The target was ribosome-binding factor A from a Parcubacteria group bacterium, a protein that helps the small ribosomal subunit mature.

Target sequence: MKRRAIQVAEELAHHAGVYLQRESNRTSLITVTRADVSPDLKNATIYVSVLPHEEEERAIAFVKRQRGLFREYLKSHSKLKFLPFIDFVIDEGEKNRQRVDDLTRT

The site spanned the target's first helix, the neighboring strands and loops, and its C-terminal helix. The starting binder was a 77-residue minibinder that met this surface with two helices.

Starting binder: SREELLEYYRTRLYYTQLMIQQFRQAIRWLIRRLRSGGISPSERRELRRHLRRQRRYAARKERKARRLRRIIRRLEA

Nothing was assayed, so all structures and effects on binding are model predictions. Each mutant was made from, and compared with, the incumbent, the best binder up to that point.

## Mutant 1: L18→G

The L18→G change seemed to help predicted binding. In helix 1, leucine had rested against target H14, which glycine hardly reached. Binder Q22 lost its hydrogen bond to the H14 side chain, while binder H50 gained one to target S49. Removing bulk may have let the helices settle differently. This mutant became the incumbent.

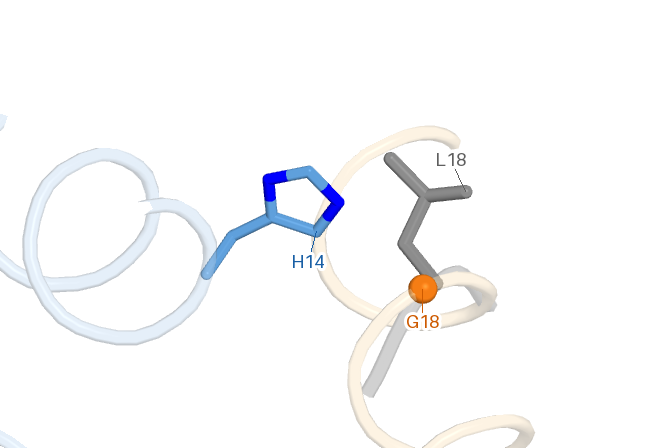
L18→G beside target H14, with the old side chain gray, the new one orange and the target blue. Dashes in these pictures mark polar contacts in a single prediction; a bond that most other predictions lack is treated as absent in the text.

## Mutant 2: A58→L

Put simply, A58→L left predicted binding about where it was. Neither residue at this helix 2 position kept contact with the target, so the larger hydrophobic group apparently had nothing to bury against.

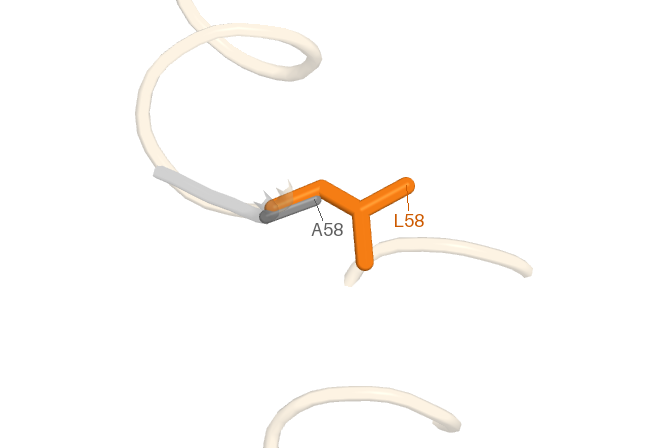
A58→L, with no target residue near enough to draw.

## Mutant 3: R12→K

With R12→K, the binder was expected to bind far less tightly. Arginine in helix 1 had lain against target I6 and E10 and formed a salt bridge with E10. Lysine kept the bridge but lost the packing, and binder M19, F23 and L30 lost contacts with the target's strands. Charge alone appeared insufficient without arginine's reach and flat guanidinium group.

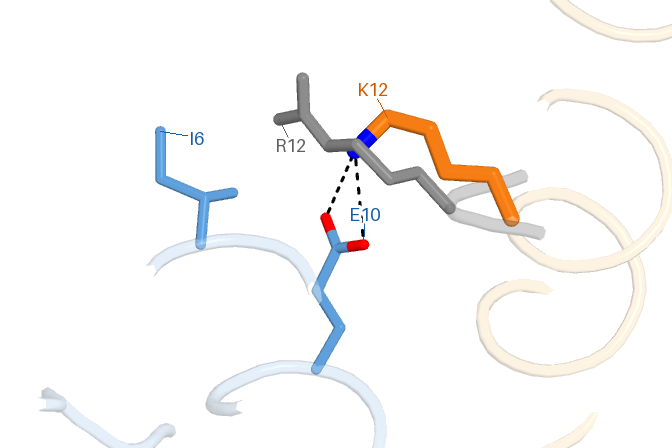
R12→K near target I6 and E10.

## Mutant 4: A26→S

The A26→S change seemed to do little in the model. Alanine in helix 1 had nestled against target L29, whereas the more polar serine only grazed L29 and T31. Binder H50 and R56 also lost hydrogen bonds, at no evident cost.

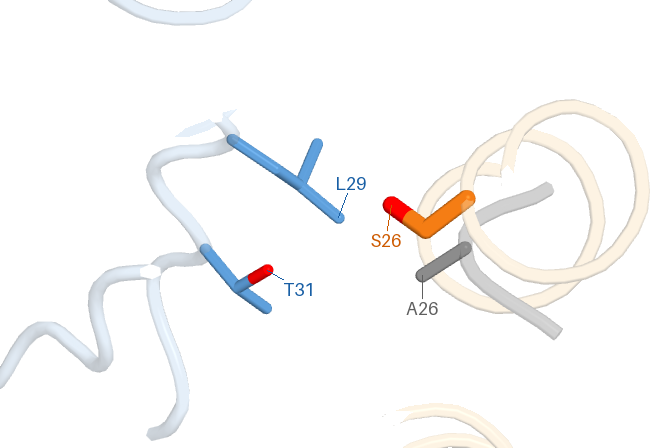
A26→S near target L29 and T31.

## Mutant 5: R12→H and R56→K

Together, R12→H and R56→K made predicted binding much weaker. Histidine still touched target E10 but lost the salt bridge and the I6 contact. In helix 2, lysine gave up R56's salt bridge to target E94 and hydrogen bond to Q98. Mutant 3 made position 12 a plausible culprit, though neither mutation was isolated.

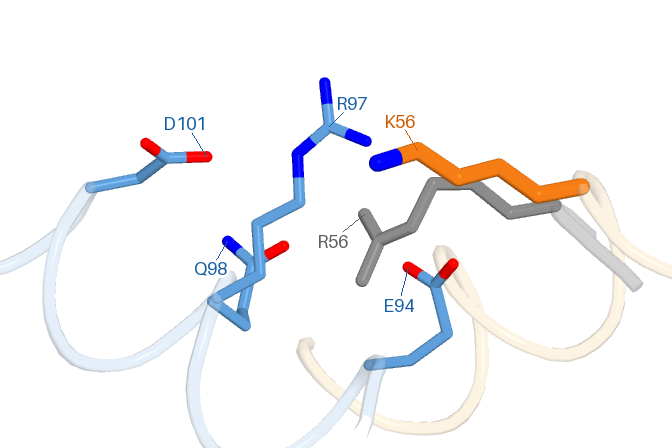
R56→K near target E94, R97, Q98 and D101.

## Mutant 6: E46→R and Q54→K

With E46→R and Q54→K, both in helix 2, much weaker binding was expected. Glutamate had lain against target L51 and P52 and hydrogen-bonded to the H53 backbone. Arginine traded all this for a salt bridge with target E54. Lysine's hydrogen bond went to target S49, where glutamine's had gone to T31. The new charge pair apparently could not offset the lost fit.

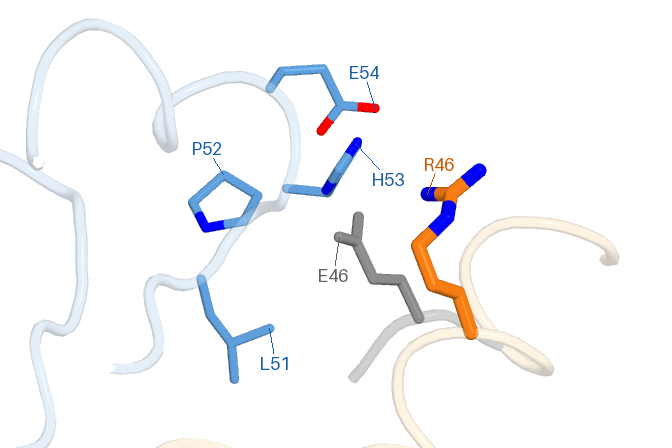
E46→R near target L51, P52, H53 and E54.

## Mutant 7: M19→V and R56→Y

The M19→V and R56→Y pair seemed to hurt predicted binding badly. From helix 1, methionine had reached target A13 and V32, while the short, branched valine met only H14. Tyrosine leaned on target D101 without arginine's bonds to E94 and Q98. Either loss could have mattered.

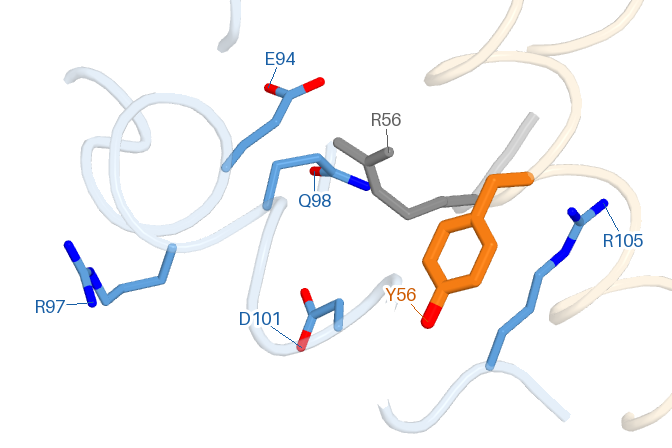
R56→Y near target E94, R97, Q98, D101 and R105.

## Mutant 8: F23→R and R49→Q

In short, F23→R with R49→Q weakened predicted binding. The helix 1 phenylalanine had covered target T31 and T33, and arginine replaced that packing with a hydrogen bond to the V32 backbone. In helix 2, glutamine lost R49's contact with target Q98. The two effects could not be separated.

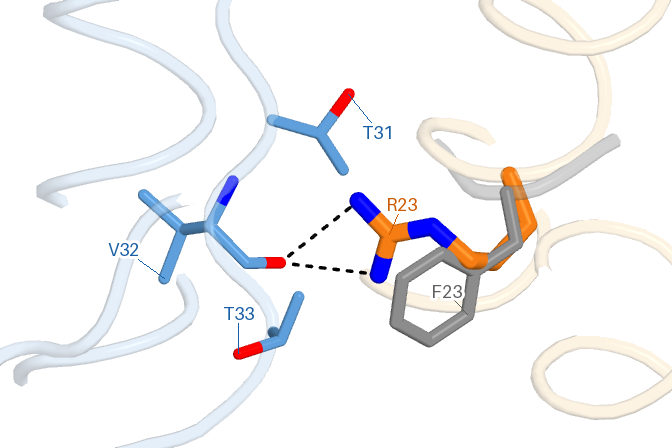
F23→R near target T31, V32 and T33.

## Mutant 9: R52→Q

With R52→Q, the binder was expected to bind about as tightly. In the incumbent, this helix 2 arginine only brushed target Q98 and D102, so there was probably little to lose when glutamine fell out of contact.

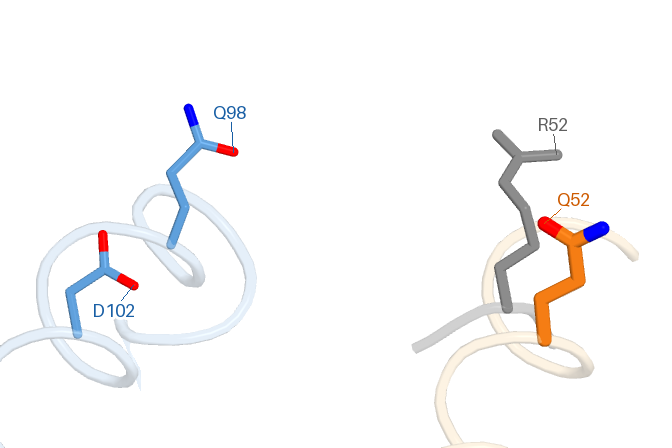
R52→Q near target Q98 and D102.

## Mutant 10: R52→N and K61→F

The R52→N and K61→F changes seemed to leave predicted binding much the same. Asparagine stayed clear of the target, and phenylalanine, further along helix 2, merely skimmed target T33 as lysine had. Binder Q22 shifted from target H14 and G17 to T31 and V32. Both mutated positions looked peripheral.

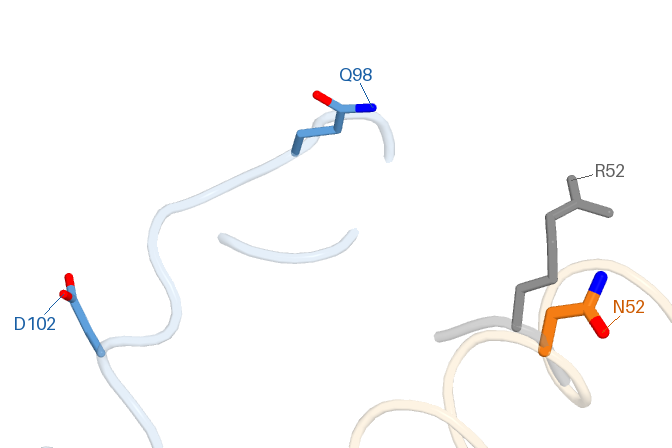
R52→N near target Q98 and D102.

## Mutant 11: Y15→R

Put simply, Y15→R made the modelled binder hold on far less tightly. The helix 1 tyrosine had spread across target E10, E11 and H14, hydrogen-bonding to E11. Arginine formed a salt bridge with E11 and still met H14, but left E10. A ring seemed to suit this patch better than a flexible cation, despite the acidic neighbors.

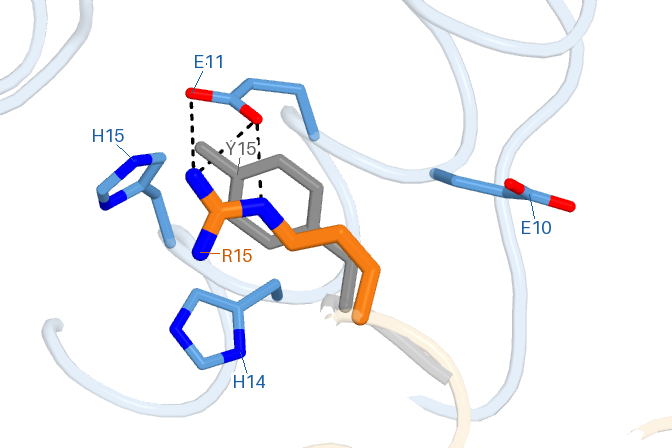
Y15→R near target E10, E11, H14 and H15.

## Mutant 12: Y8→F and H50→Y

With Y8→F and H50→Y, weaker binding was expected. Phenylalanine in helix 1 kept tyrosine's contacts with target R3 and Q7. In helix 2, histidine had touched target L51 and hydrogen-bonded to S49. Tyrosine added packing against L29, S49 and V50, plus backbone hydrogen bonds, while binder R49 lost target Q98. These mostly richer contacts did not explain the decline.

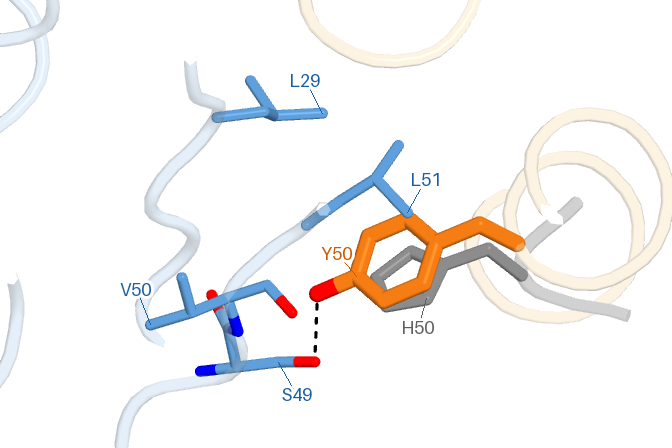
H50→Y near target L29, S49, V50 and L51.

## Mutant 13: Y57→L

The Y57→L change seemed to make no real difference to predicted affinity. Leucine sat against target T33 and E94 just as the helix 2 tyrosine had, suggesting that nonpolar bulk sufficed without a ring or hydroxyl.

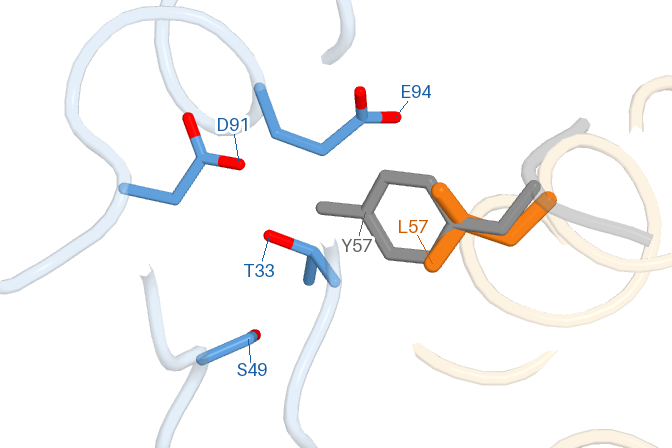
Y57→L near target T33, S49, D91 and E94.

## Mutant 14: R60→Q

In effect, R60→Q left the modelled binder sticking as before. Glutamine gave up this helix 2 arginine's salt bridge with target E94, but also removed a positive charge near target R97. The loss and the relief may have cancelled.

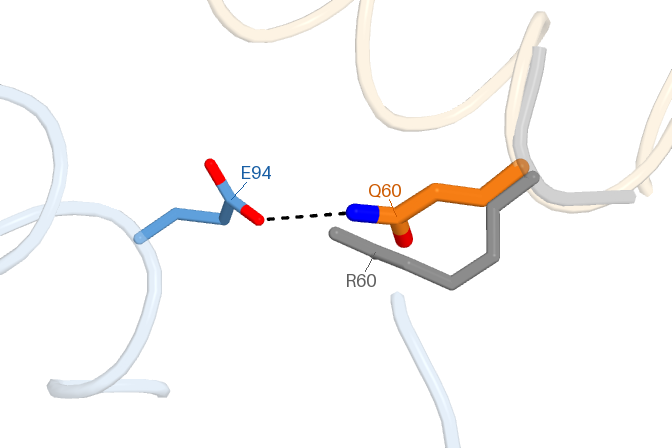
R60→Q near target E94.

## Mutant 15: L5→V and F23→N

With L5→V and F23→N, about the same affinity was expected. Early in helix 1, valine, like leucine, scarcely reached target R3. Asparagine abandoned the ring's contacts with target T31 and T33. F23 therefore looked dispensable, hinting that mutant 8 had suffered from the incoming arginine or from R49→Q.

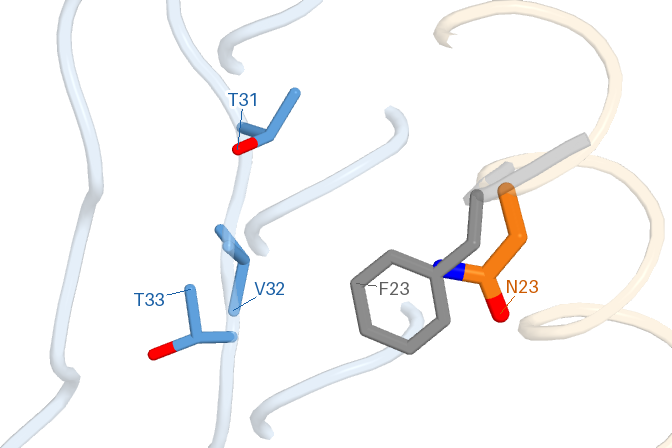
F23→N near target T31, V32 and T33.

## Mutant 16: Y15→H and R56→G

The Y15→H and R56→G pair seemed roughly neutral in the model. Histidine preserved tyrosine's coverage of target E10, E11 and H14, with its hydrogen bond going to H14, again suggesting that a ring mattered. Glycine erased every R56 contact, although binder R53 picked up target Q98. This shifted suspicion in mutants 5 and 7 toward R12→H and M19→V.

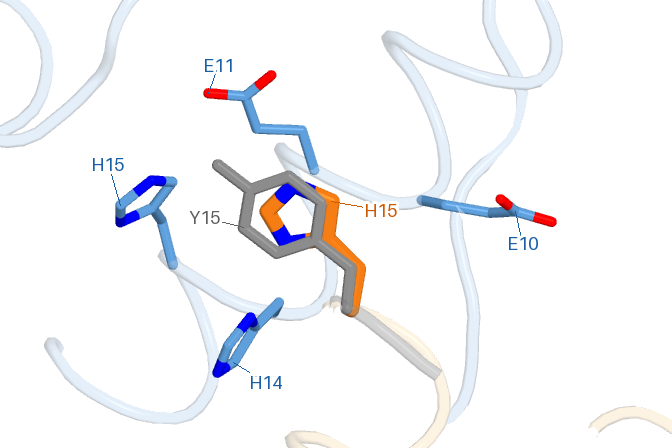
Y15→H near target E10, E11, H14 and H15.

## Mutant 17: E46→R

Put simply, E46→R alone loosened predicted binding. Arginine hardly met target L51 and P52, lost the H53 backbone hydrogen bond, and this time formed no bridge to E54. Glutamate can accept a hydrogen bond from a backbone amide and arginine cannot, which may have outweighed repulsion from target E54 here and in mutant 6.

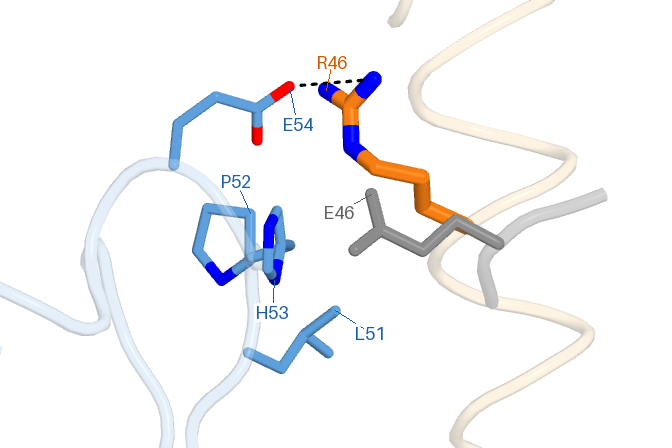
E46→R near target L51, P52, H53 and E54.

## Mutant 18: H50→F and Q54→H

With H50→F and Q54→H, the binder was expected to bind more tightly. Phenylalanine dropped the hydrogen bond to target S49 and lay against V50 as well as L51, while binder W29 also reached L51. Histidine kept glutamine's packing and hydrogen bond at target T31. Better nonpolar packing on the strand was a plausible cause, but neither mutation was tested alone. This mutant became the incumbent.

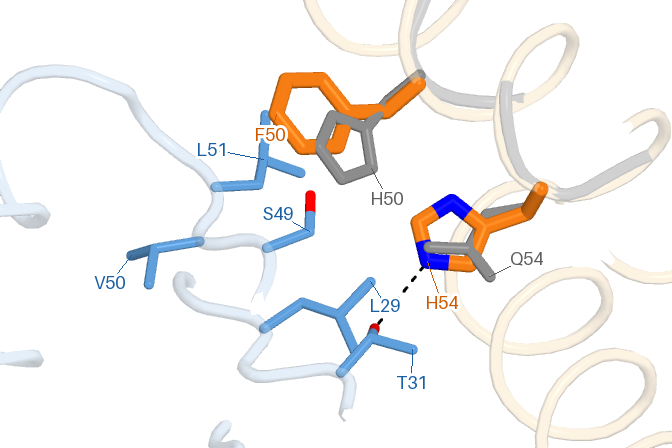
H50→F and Q54→H near target L29, T31, S49, V50 and L51.

## Mutant 19: R12→E and Q22→S

The R12→E and Q22→S changes seemed to hurt predicted binding severely. Glutamate replaced arginine's packing and salt bridge with a negative charge beside target E10. Serine, shorter than the helix 1 glutamine, lost the hydrogen bond to the target's H14 backbone and only grazed G17. Repulsion fit the earlier results at position 12, though serine may have contributed.

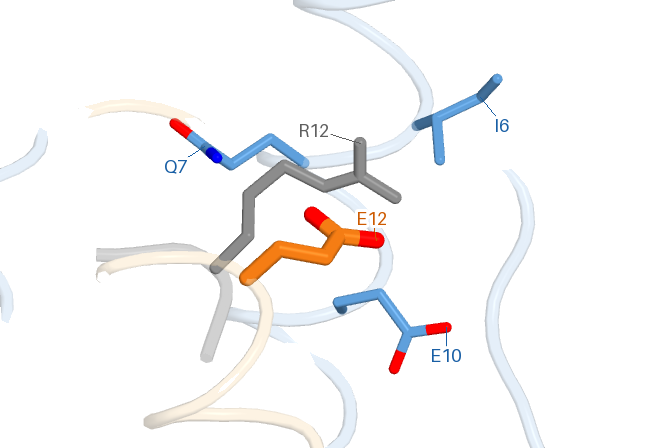
R12→E near target I6, Q7 and E10.

## What the target wants

The best design was mutant 18, carrying L18→G, H50→F and Q54→H. It was predicted to bind far better than the starting binder, with a confidently modelled interface.

Final binder: SREELLEYYRTRLYYTQGMIQQFRQAIRWLIRRLRSGGISPSERRELRRFLRRHRRYAARKERKARRLRRIIRRLEA

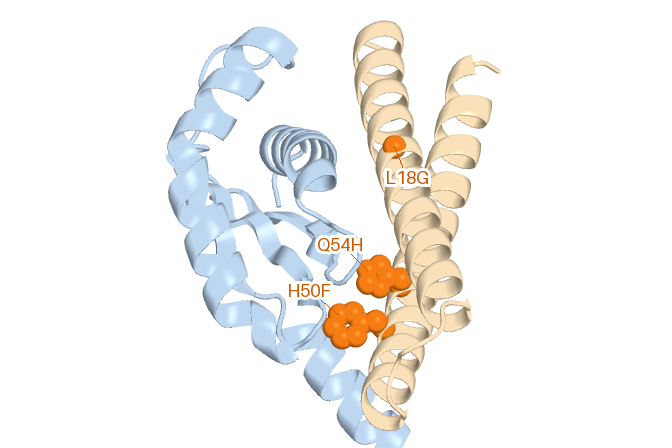
The final complex, with the target pale blue, the binder pale orange and the changed side chains as orange spheres.

Along the target's first helix, the predictions favored arginine at binder position 12 against I6 and E10, a ring at 15 across E10, E11 and H14, and glycine over leucine at 18. Methionine at 19 and glutamine at 22 looked worth keeping, though each was changed only in a pair.

At the target's strands and adjoining loop, they favored glutamate at binder position 46 for the H53 backbone, and phenylalanine at 50 against V50 and L51, together with histidine at 54 bonding to T31. Binder positions 5, 23, 26, 52, 56, 57, 58, 60 and 61 each tolerated at least one substitution.

The predictions argued against replacing R12, even with lysine, and against arginine at 15 or 46. Every mutant that traded close packing for a new salt bridge at the mutated position was predicted to bind much less tightly.